# Mutational analysis of a minibinder against a Lactococcus transcriptional regulator

The target was a helix-turn-helix transcriptional regulator from Lactococcus, possibly a single domain of it.

Target sequence: MHKNRLKEIRLEKGLTQKQLAQSLEVSPQMVLSWEKGLRNPKESTLEKIANALDVPVDYLTGKIYQIDLTVYEPSEDDIRAVKELIDNYFKKRKK

Starting binder sequence: SSAELAAAFDAALDEQLAQNLENDVAATERLDDLILRLLEQPSAPRELRRLVERFANADDEGSEGDIREFGRMFREVREILRRRR

Structure prediction before any mutation:
């Protein structure tokens, strides 16, 4: 069973399993099974899920991560500083 | 234990069917969780793993087809577990 980020992202978007299932025209049980890893959505289904959640497919499959900074109303200098902090954290952790 | 999980699955499926809860997400989640716990056991039947893999890779259906597909899978799980007693 492949691990995915469906439940995490669905909750970030404030959706119930039923609401997501309605938009995808599947049963809520199917959304549950995808989240538990009992069912593997095909690539075309992953694209539909990603579109319904308004995220990239790579975010859904865990290939990328995104942080929405809009709530902080950041300046360009703020964004540059945060990027540097992130880079430094992961360089220190891995190396 | 494997025996306790199998008994819990059998009882949970009986309750779902007796109470007409095939459309109930919570009843489905309980059965799904029991299957996952059974697969974590070292003694997990190979038949169970093959069944769950077929279900995992099946094509998606409409919502009514989904519910029938879950029902079929749960009944097959119960048959496998009952043969192993």
């Amino acid at each position: 069973m492949h691990k995915n980020r469906l439940k995490e992202i669905r909750l970030e978007k404030g959706l119930t399993q039923k609401q997501l299932a309605q938009s995808l025209e599947v049963s809520p049980q199917m959304v549950l099974s995808w989240e538990k890893g009992l069912r593997n959505p095909k690539e075309s289904t992953l694209e539909k899920i990603a579109n319904a959640l308004d995220v990239p497919v790579d975010y859904l499959t865990g290939k990328i991560y995104q942080i929405d900074l809009t709530v902080y109303e950041p300046s360009e200098d703020d964004i540059r500083a945060v990027k540097e902090l992130i880079d430094n954290y992961f360089k220190k952790r891995k190396k | 234990s494997s025996a306790e999980l199998a008994a819990a699955f059998d009882a949970a499926l009986d309750e779902q069917l007796a109470q007409n809860l095939e459309n109930d997400v919570a009843a489905t989640e309980r059965l799904d969780d029991l299957i996952l716990r059974l697969l974590e056991q070292p003694s997990a039947p190979r038949e169970l793993r093959r069944l769950v893999e077929r279900f995992a890779n099946a094509d998606d259906e409409g919502s009514e087809g989904d519910i029938r597909e879950f029902g079929r899978m749960f009944r097959e799980v119960r048959e496998i577990l009952r043969r192993r007693r």

All structures were computed, and the effect of each mutation was inferred from a score of the predicted interface rather than measured.

## 1. G62K+D66K

G62K+D66K greatly decreased predicted affinity relative to the starting design. Binder Asp66, on helix 4, had hydrogen-bonded to the backbone and side chain of target Ser27 and lain against target Met30, whereas binder Gly62 had only grazed target Glu25. The mutant could not be placed reliably on the target. A lysine side chain cannot accept hydrogen bonds as aspartate does, a plausible cause, although the mutations were not separated.

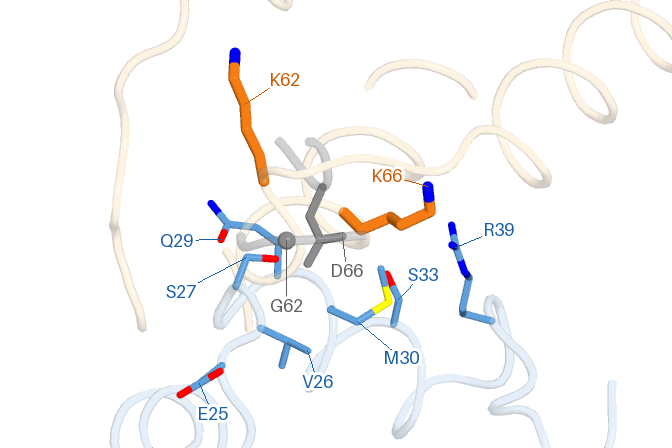
D66K and G62K, overlaid on the earlier design's pose near target Glu25, Ser27 and Met30, with old side chains gray, new ones orange and target residues blue. Each close-up shows one of several predicted models, with close polar atoms joined by dashes; some don't hold up in repeat predictions, and the text doesn't count them.

## 2. D33S+I67L

D33S+I67L was inferior to the starting design by the score. The salt bridge from binder Asp33 to target Lys36 became a hydrogen bond from serine. Binder Leu67 rested against target Gln29, which isoleucine had scarcely reached, and the binder shifted on the target. The lost charge pairing may have outweighed the added packing.

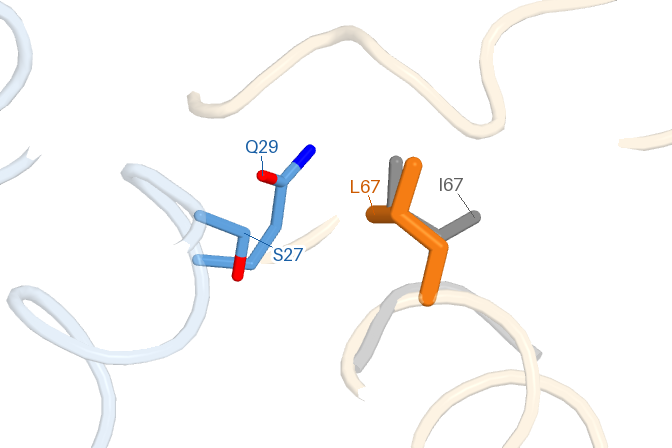
I67L beside target Ser27 and Gln29.

## 3. E29L+A56L

E29L+A56L was predicted to destabilize the complex severely. Binder Glu29, on helix 2, had lain against target Leu32 and formed a salt bridge with target Lys36, while binder Ala56, on helix 3, had hydrogen-bonded backbone to backbone with target Asn40. No dependable binding mode emerged. Lost charge at position 29 or added bulk at position 56 could have been responsible.

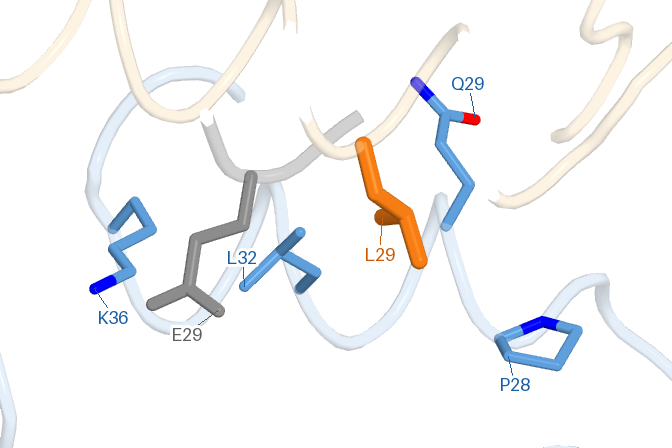
E29L with target Pro28, Gln29, Leu32 and Lys36.

## 4. D66Y+E69K

With D66Y+E69K, predicted affinity decreased sharply, and the binder's placement became uncertain. The mutations removed the helix 4 carboxylates that had engaged target Ser27 (from binder Asp66) and target Arg39 (from binder Glu69). Lysine at position 69 would be expected to turn a salt bridge into a repulsion, but its share of the loss was unresolved.

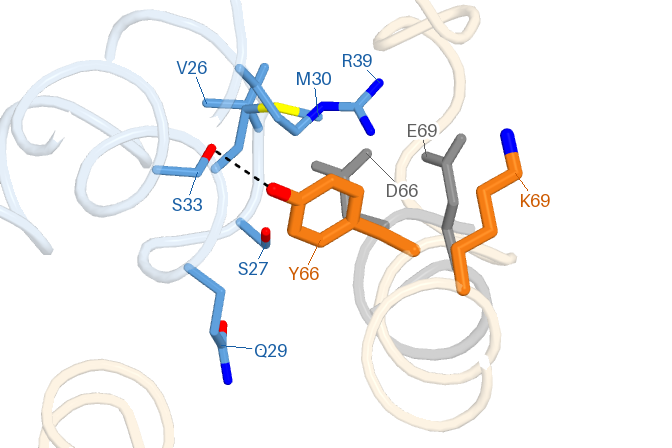
D66Y and E69K near target Ser27, Met30 and Arg39.

## 5. T28Y+G65D+R68E

T28Y+G65D+R68E left predicted affinity essentially unchanged and was not adopted. Binder Thr28 had contacted target Gln29 and Leu32; tyrosine kept only Gln29, and the backbone hydrogen bond from binder Asn23 to that glutamine disappeared. Binder positions 65 and 68 had no persistent target contact before or after. A large aromatic side chain thus appeared tolerable at position 28.

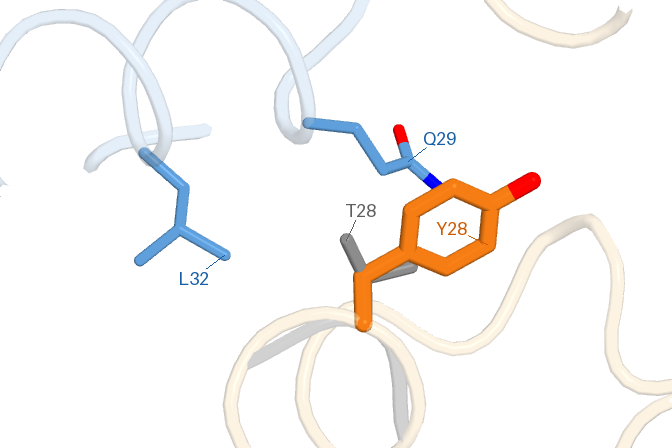
T28Y next to target Gln29 and Leu32.

## 6. A56S+E69Y

The A56S+E69Y mutant was far inferior to the starting design by the score and gave no trustworthy model of the complex. Binder Ala56 had paired with the backbone of target Asn40, which serine could in principle still do. Tyrosine, however, could not reproduce the salt bridge from binder Glu69 to target Arg39, suggesting that this charge mattered.

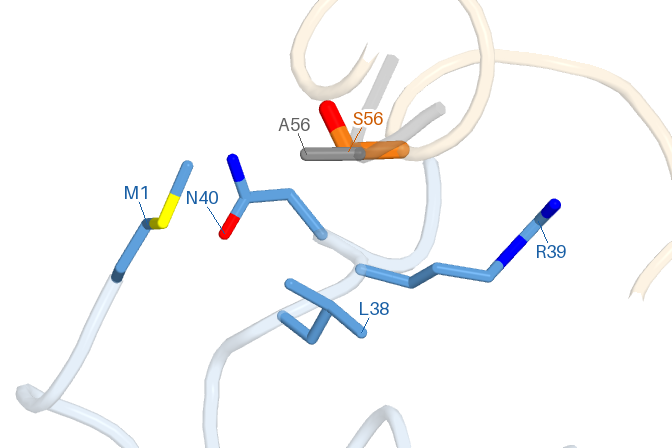
A56S alongside target Leu38, Arg39 and Asn40.

## 7. A56S+D60N

A56S+D60N decreased predicted affinity. Binder Ser56 kept the backbone hydrogen bond with target Asn40 and leaned on target Arg39. In the binder's adjoining loop, Asp60 had formed a salt bridge with target Arg39 and a hydrogen bond with target Thr45, whereas Asn60 merely brushed target Met30 and Arg39. Binder Asn57 also lost its hydrogen bond to target Asn40. These polar losses probably outweighed a new contact between binder Leu36 and target Lys36.

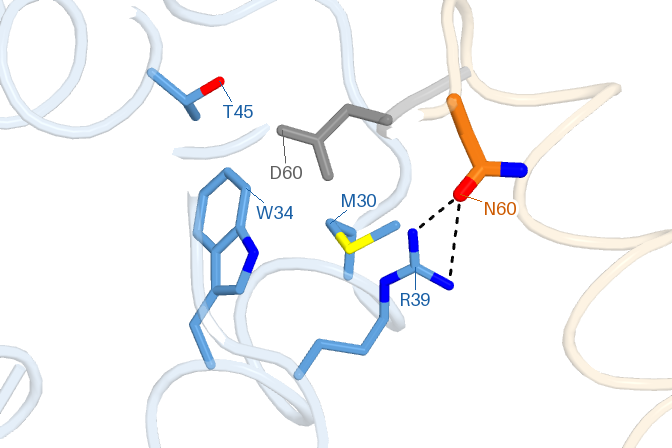
D60N among target Met30, Trp34, Arg39 and Thr45.

## 8. F55L+D59T+E69R

F55L+D59T+E69R was predicted to destabilize the complex greatly, leaving no reliable bound arrangement. Each replaced binder residue had engaged target Arg39: Phe55 by packing, Asp59 by a backbone hydrogen bond and Glu69 by a salt bridge. Asp59 had also paired with target Lys42. Removing acids and adding an arginine likely suited this basic patch poorly.

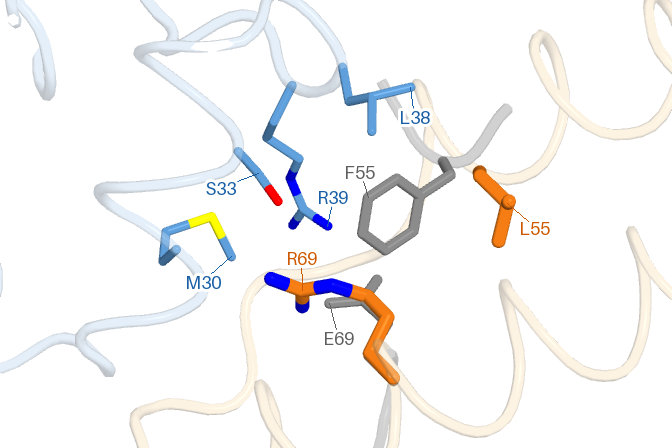
F55L and E69R, overlaid on the earlier design's pose near target Leu38 and Arg39.

## 9. E29L+R50S

Predicted affinity decreased steeply for E29L+R50S, whose position on the target could not be established. Binder Arg50 had made no lasting target contact, while binder Glu29 had packed against target Leu32 and Lys36. Together with mutant 3, this suggested that a hydrophobic side chain could not substitute for the glutamate's salt bridge to Lys36, although E29L was never tested alone.

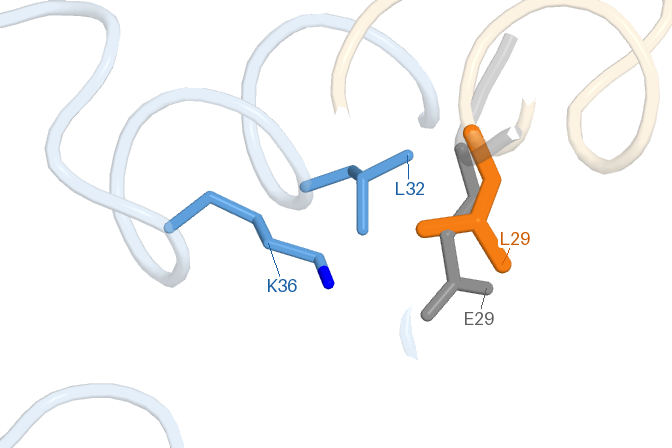
E29L beside target Leu32 and Lys36.

## 10. A56S+A58D

By the score, A56S+A58D was inferior to the starting design, which remained the best design so far. Binder Ser56 lacked alanine's backbone bond with target Asn40, and binder Asp58 lacked alanine's backbone bond with target Arg39. The losses spread to the bonds from binder Asn57 to target Asn40 and from binder Asp59 and Asp60 to target Arg39, though binder Phe70 gained contact with that arginine. The pair may have distorted the loop, so that the extra acid found no partner.

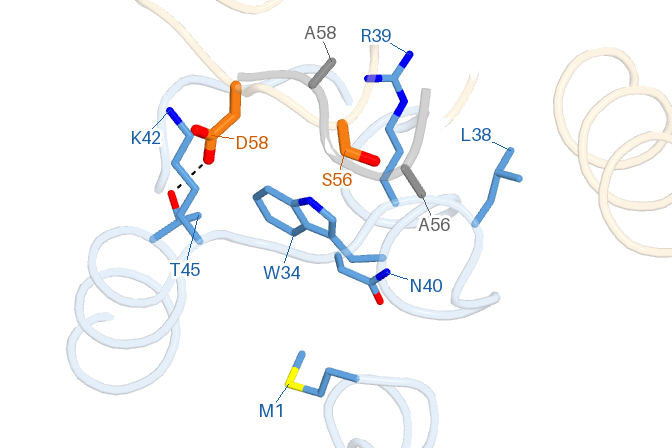
A56S and A58D near target Leu38, Arg39, Asn40 and Lys42.

## 11. T28Y+D32F

T28Y+D32F increased predicted affinity and became the best design so far. Binder Asp32, on helix 2, had touched only target Leu38, whereas phenylalanine packed against target Leu32, Ser33 and Leu38. As in mutant 5, binder Tyr28 contacted target Gln29 but not Leu32, and binder Asn23 lost its hydrogen bond. Covering the target's leucines with an aromatic ring instead of a charge is a plausible explanation, given the neutral result of mutant 5, but D32F was not tested alone.

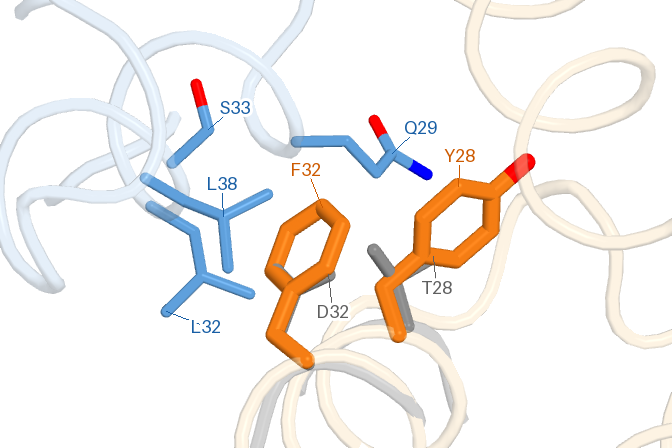
D32F and T28Y with target Gln29, Leu32, Ser33 and Leu38.

## 12. Q16F+G62D+E76Q

Added to mutant 11, Q16F+G62D+E76Q was predicted to stabilize the complex further and was carried forward as the best design so far. The binder sites lay on helix 1, in the loop before helix 4, and on helix 4, respectively. None made a persistent target contact before or after mutation, so the contacts did not explain the gain.

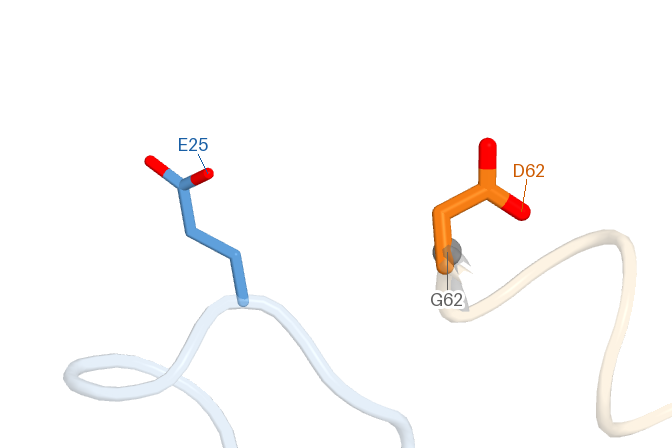
G62D shown with target Glu25.

## 13. P42E+I67G

P42E+I67G was comparable to mutant 12 by the score and was not retained. Binder loop position 42 had no steady contact in either form. Binder Ile67 had rested on target Ser27 and Gln29, while glycine hardly reached Gln29. Binder Glu22 lost its backbone bond to that glutamine, binder Val25 its packing there, and binder Asn57 its backbone bond to target Lys42. The side chain at position 67 therefore seemed dispensable.

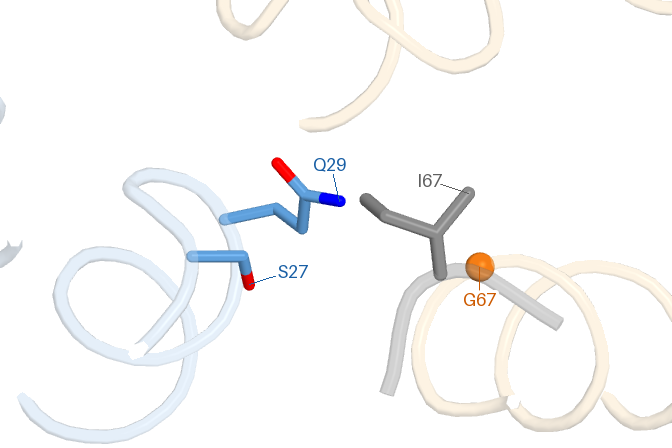
I67G next to target Ser27 and Gln29.

## 14. E22M+S63G+I67Q

Predicted affinity held about level with E22M+S63G+I67Q, so mutant 12 was kept. Binder Met22 and Gln67 only skimmed target Gln29, replacing a backbone hydrogen bond and packing, and binder Gly63 lacked serine's contact with target Val26. Binder Val25, Ala58 and Phe70 also lost contacts. A new hydrogen bond from binder Asp66 to target Gln29, and packing of binder Leu36 against target Lys36, may have compensated.

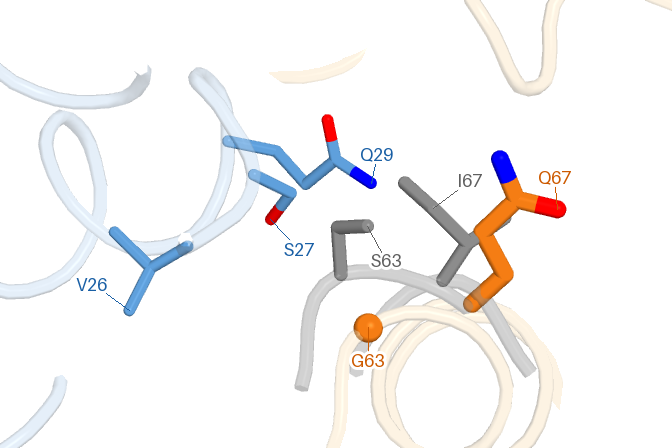
I67Q and S63G beside target Val26, Ser27 and Gln29.

## 15. N57Q+D60S+F70L

N57Q+D60S+F70L greatly decreased predicted affinity relative to mutant 12. Binder Gln57 lost asparagine's hydrogen bonds to target Asn40 and Lys42, and binder Ser60 lost aspartate's bonds to target Arg39 and Thr45. Binder Phe70 had covered target Gln29, Met30 and Ser33, but leucine only grazed Gln29. Binder Asp59 also lost its backbone bond to target Arg39, while binder Ser63 gained a bond to the backbone of target Ser27. Polar and packing losses may both have contributed.

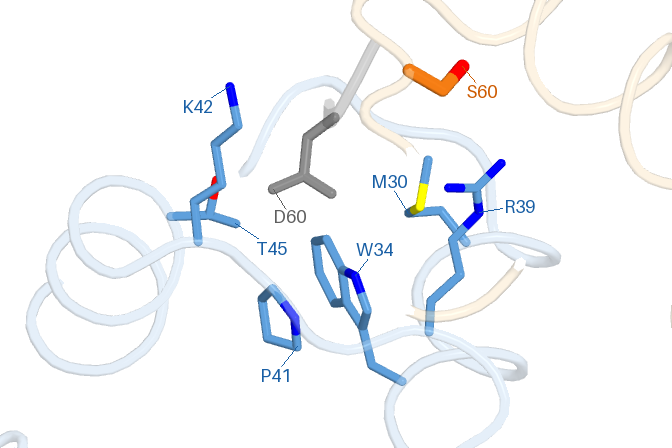
D60S among target Met30, Arg39, Lys42 and Thr45.

## 16. N23T+V52W

N23T+V52W was predicted to destabilize the complex compared with mutant 12. Binder position 23 stayed in marginal contact with target Gln29. On helix 3, binder Trp52 pressed against target Leu38, which valine had scarcely reached, but binder Asn57 lost its backbone bond to target Lys42. Mutant 13 had lost the same bond without penalty, so the contacts offered no clear explanation.

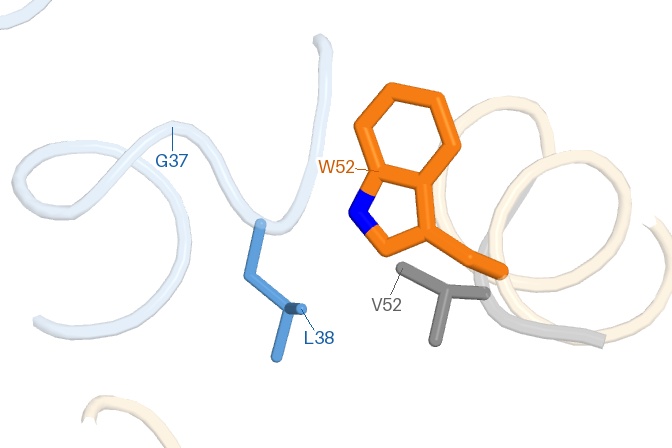
V52W alongside target Gly37 and Leu38.

## 17. D24Q+D33E+A58D

D24Q+D33E+A58D was inferior to mutant 12 by the score. Binder position 24 brushed target Gln29 in both forms. Binder Glu33 kept aspartate's charge but not its salt bridge to target Lys36, and binder Asp58 lost the backbone bond to target Arg39. Bonds from binder Asn57 to target Lys42 and from binder Asp60 to target Thr45 also vanished. As in mutant 10, the placement of an acid seemed to matter as well as its charge.

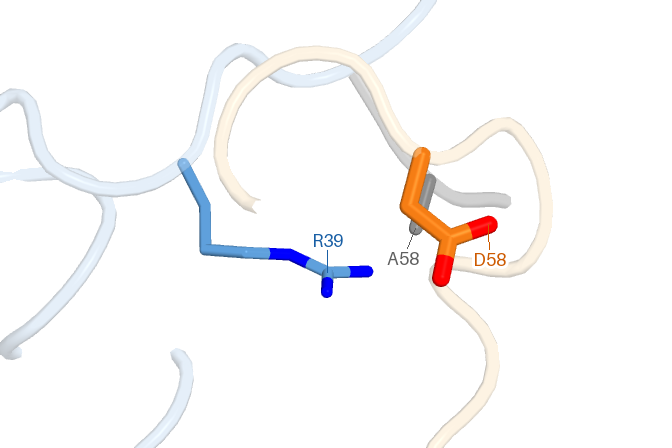
A58D next to target Arg39.

## Final design and interface preferences

Mutant 12 was the best design overall. It carried Q16F+T28Y+D32F+G62D+E76Q, was far superior to the starting design by the score, and had a confidently predicted interface.

Final binder sequence: SSAELAAAFDAALDEFLAQNLENDVAAYERLFDLILRLLEQPSAPRELRRLVERFANADDEDSEGDIREFGRMFRQVREILRRRR

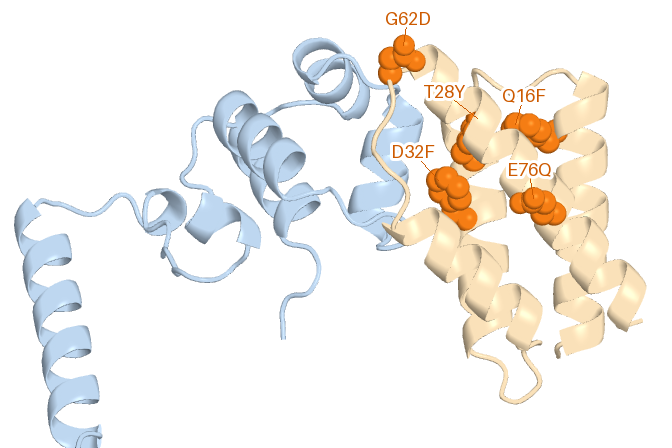
The whole final complex, with the target pale blue, the binder pale orange and side chains that differ from the start as orange spheres.

Because mutations were always combined, preferences at single positions remain inferences. The predictions favored precisely placed acids on the binder: Glu29 and Asp33 facing target Lys36, Asp60 and Glu69 facing target Arg39, and Asp66 accepting hydrogen bonds from target Ser27. They also favored aromatic packing, with binder Phe32 across target Leu32 and Leu38, binder Phe55 against target Leu38 and Arg39, and binder Phe70 over target Gln29, Met30 and Ser33. The binder segment from Ala56 to Asp60 bonded to target Arg39, Asn40 and Lys42 largely through its backbone, and fared best with alanine at positions 56 and 58 and asparagine at 57. Binder positions 22, 28, 63 and 67 were more permissive.

The predictions disfavored designs that neutralized or reversed the binder's interface acids, enlarged its alanines at 56 and 58, or shrank its phenylalanines at 55 and 70. Extra bulk or negative charge was not enough in itself: the favored design covered the target's leucines while keeping the polar contacts to target Ser27, Lys36 and Arg39.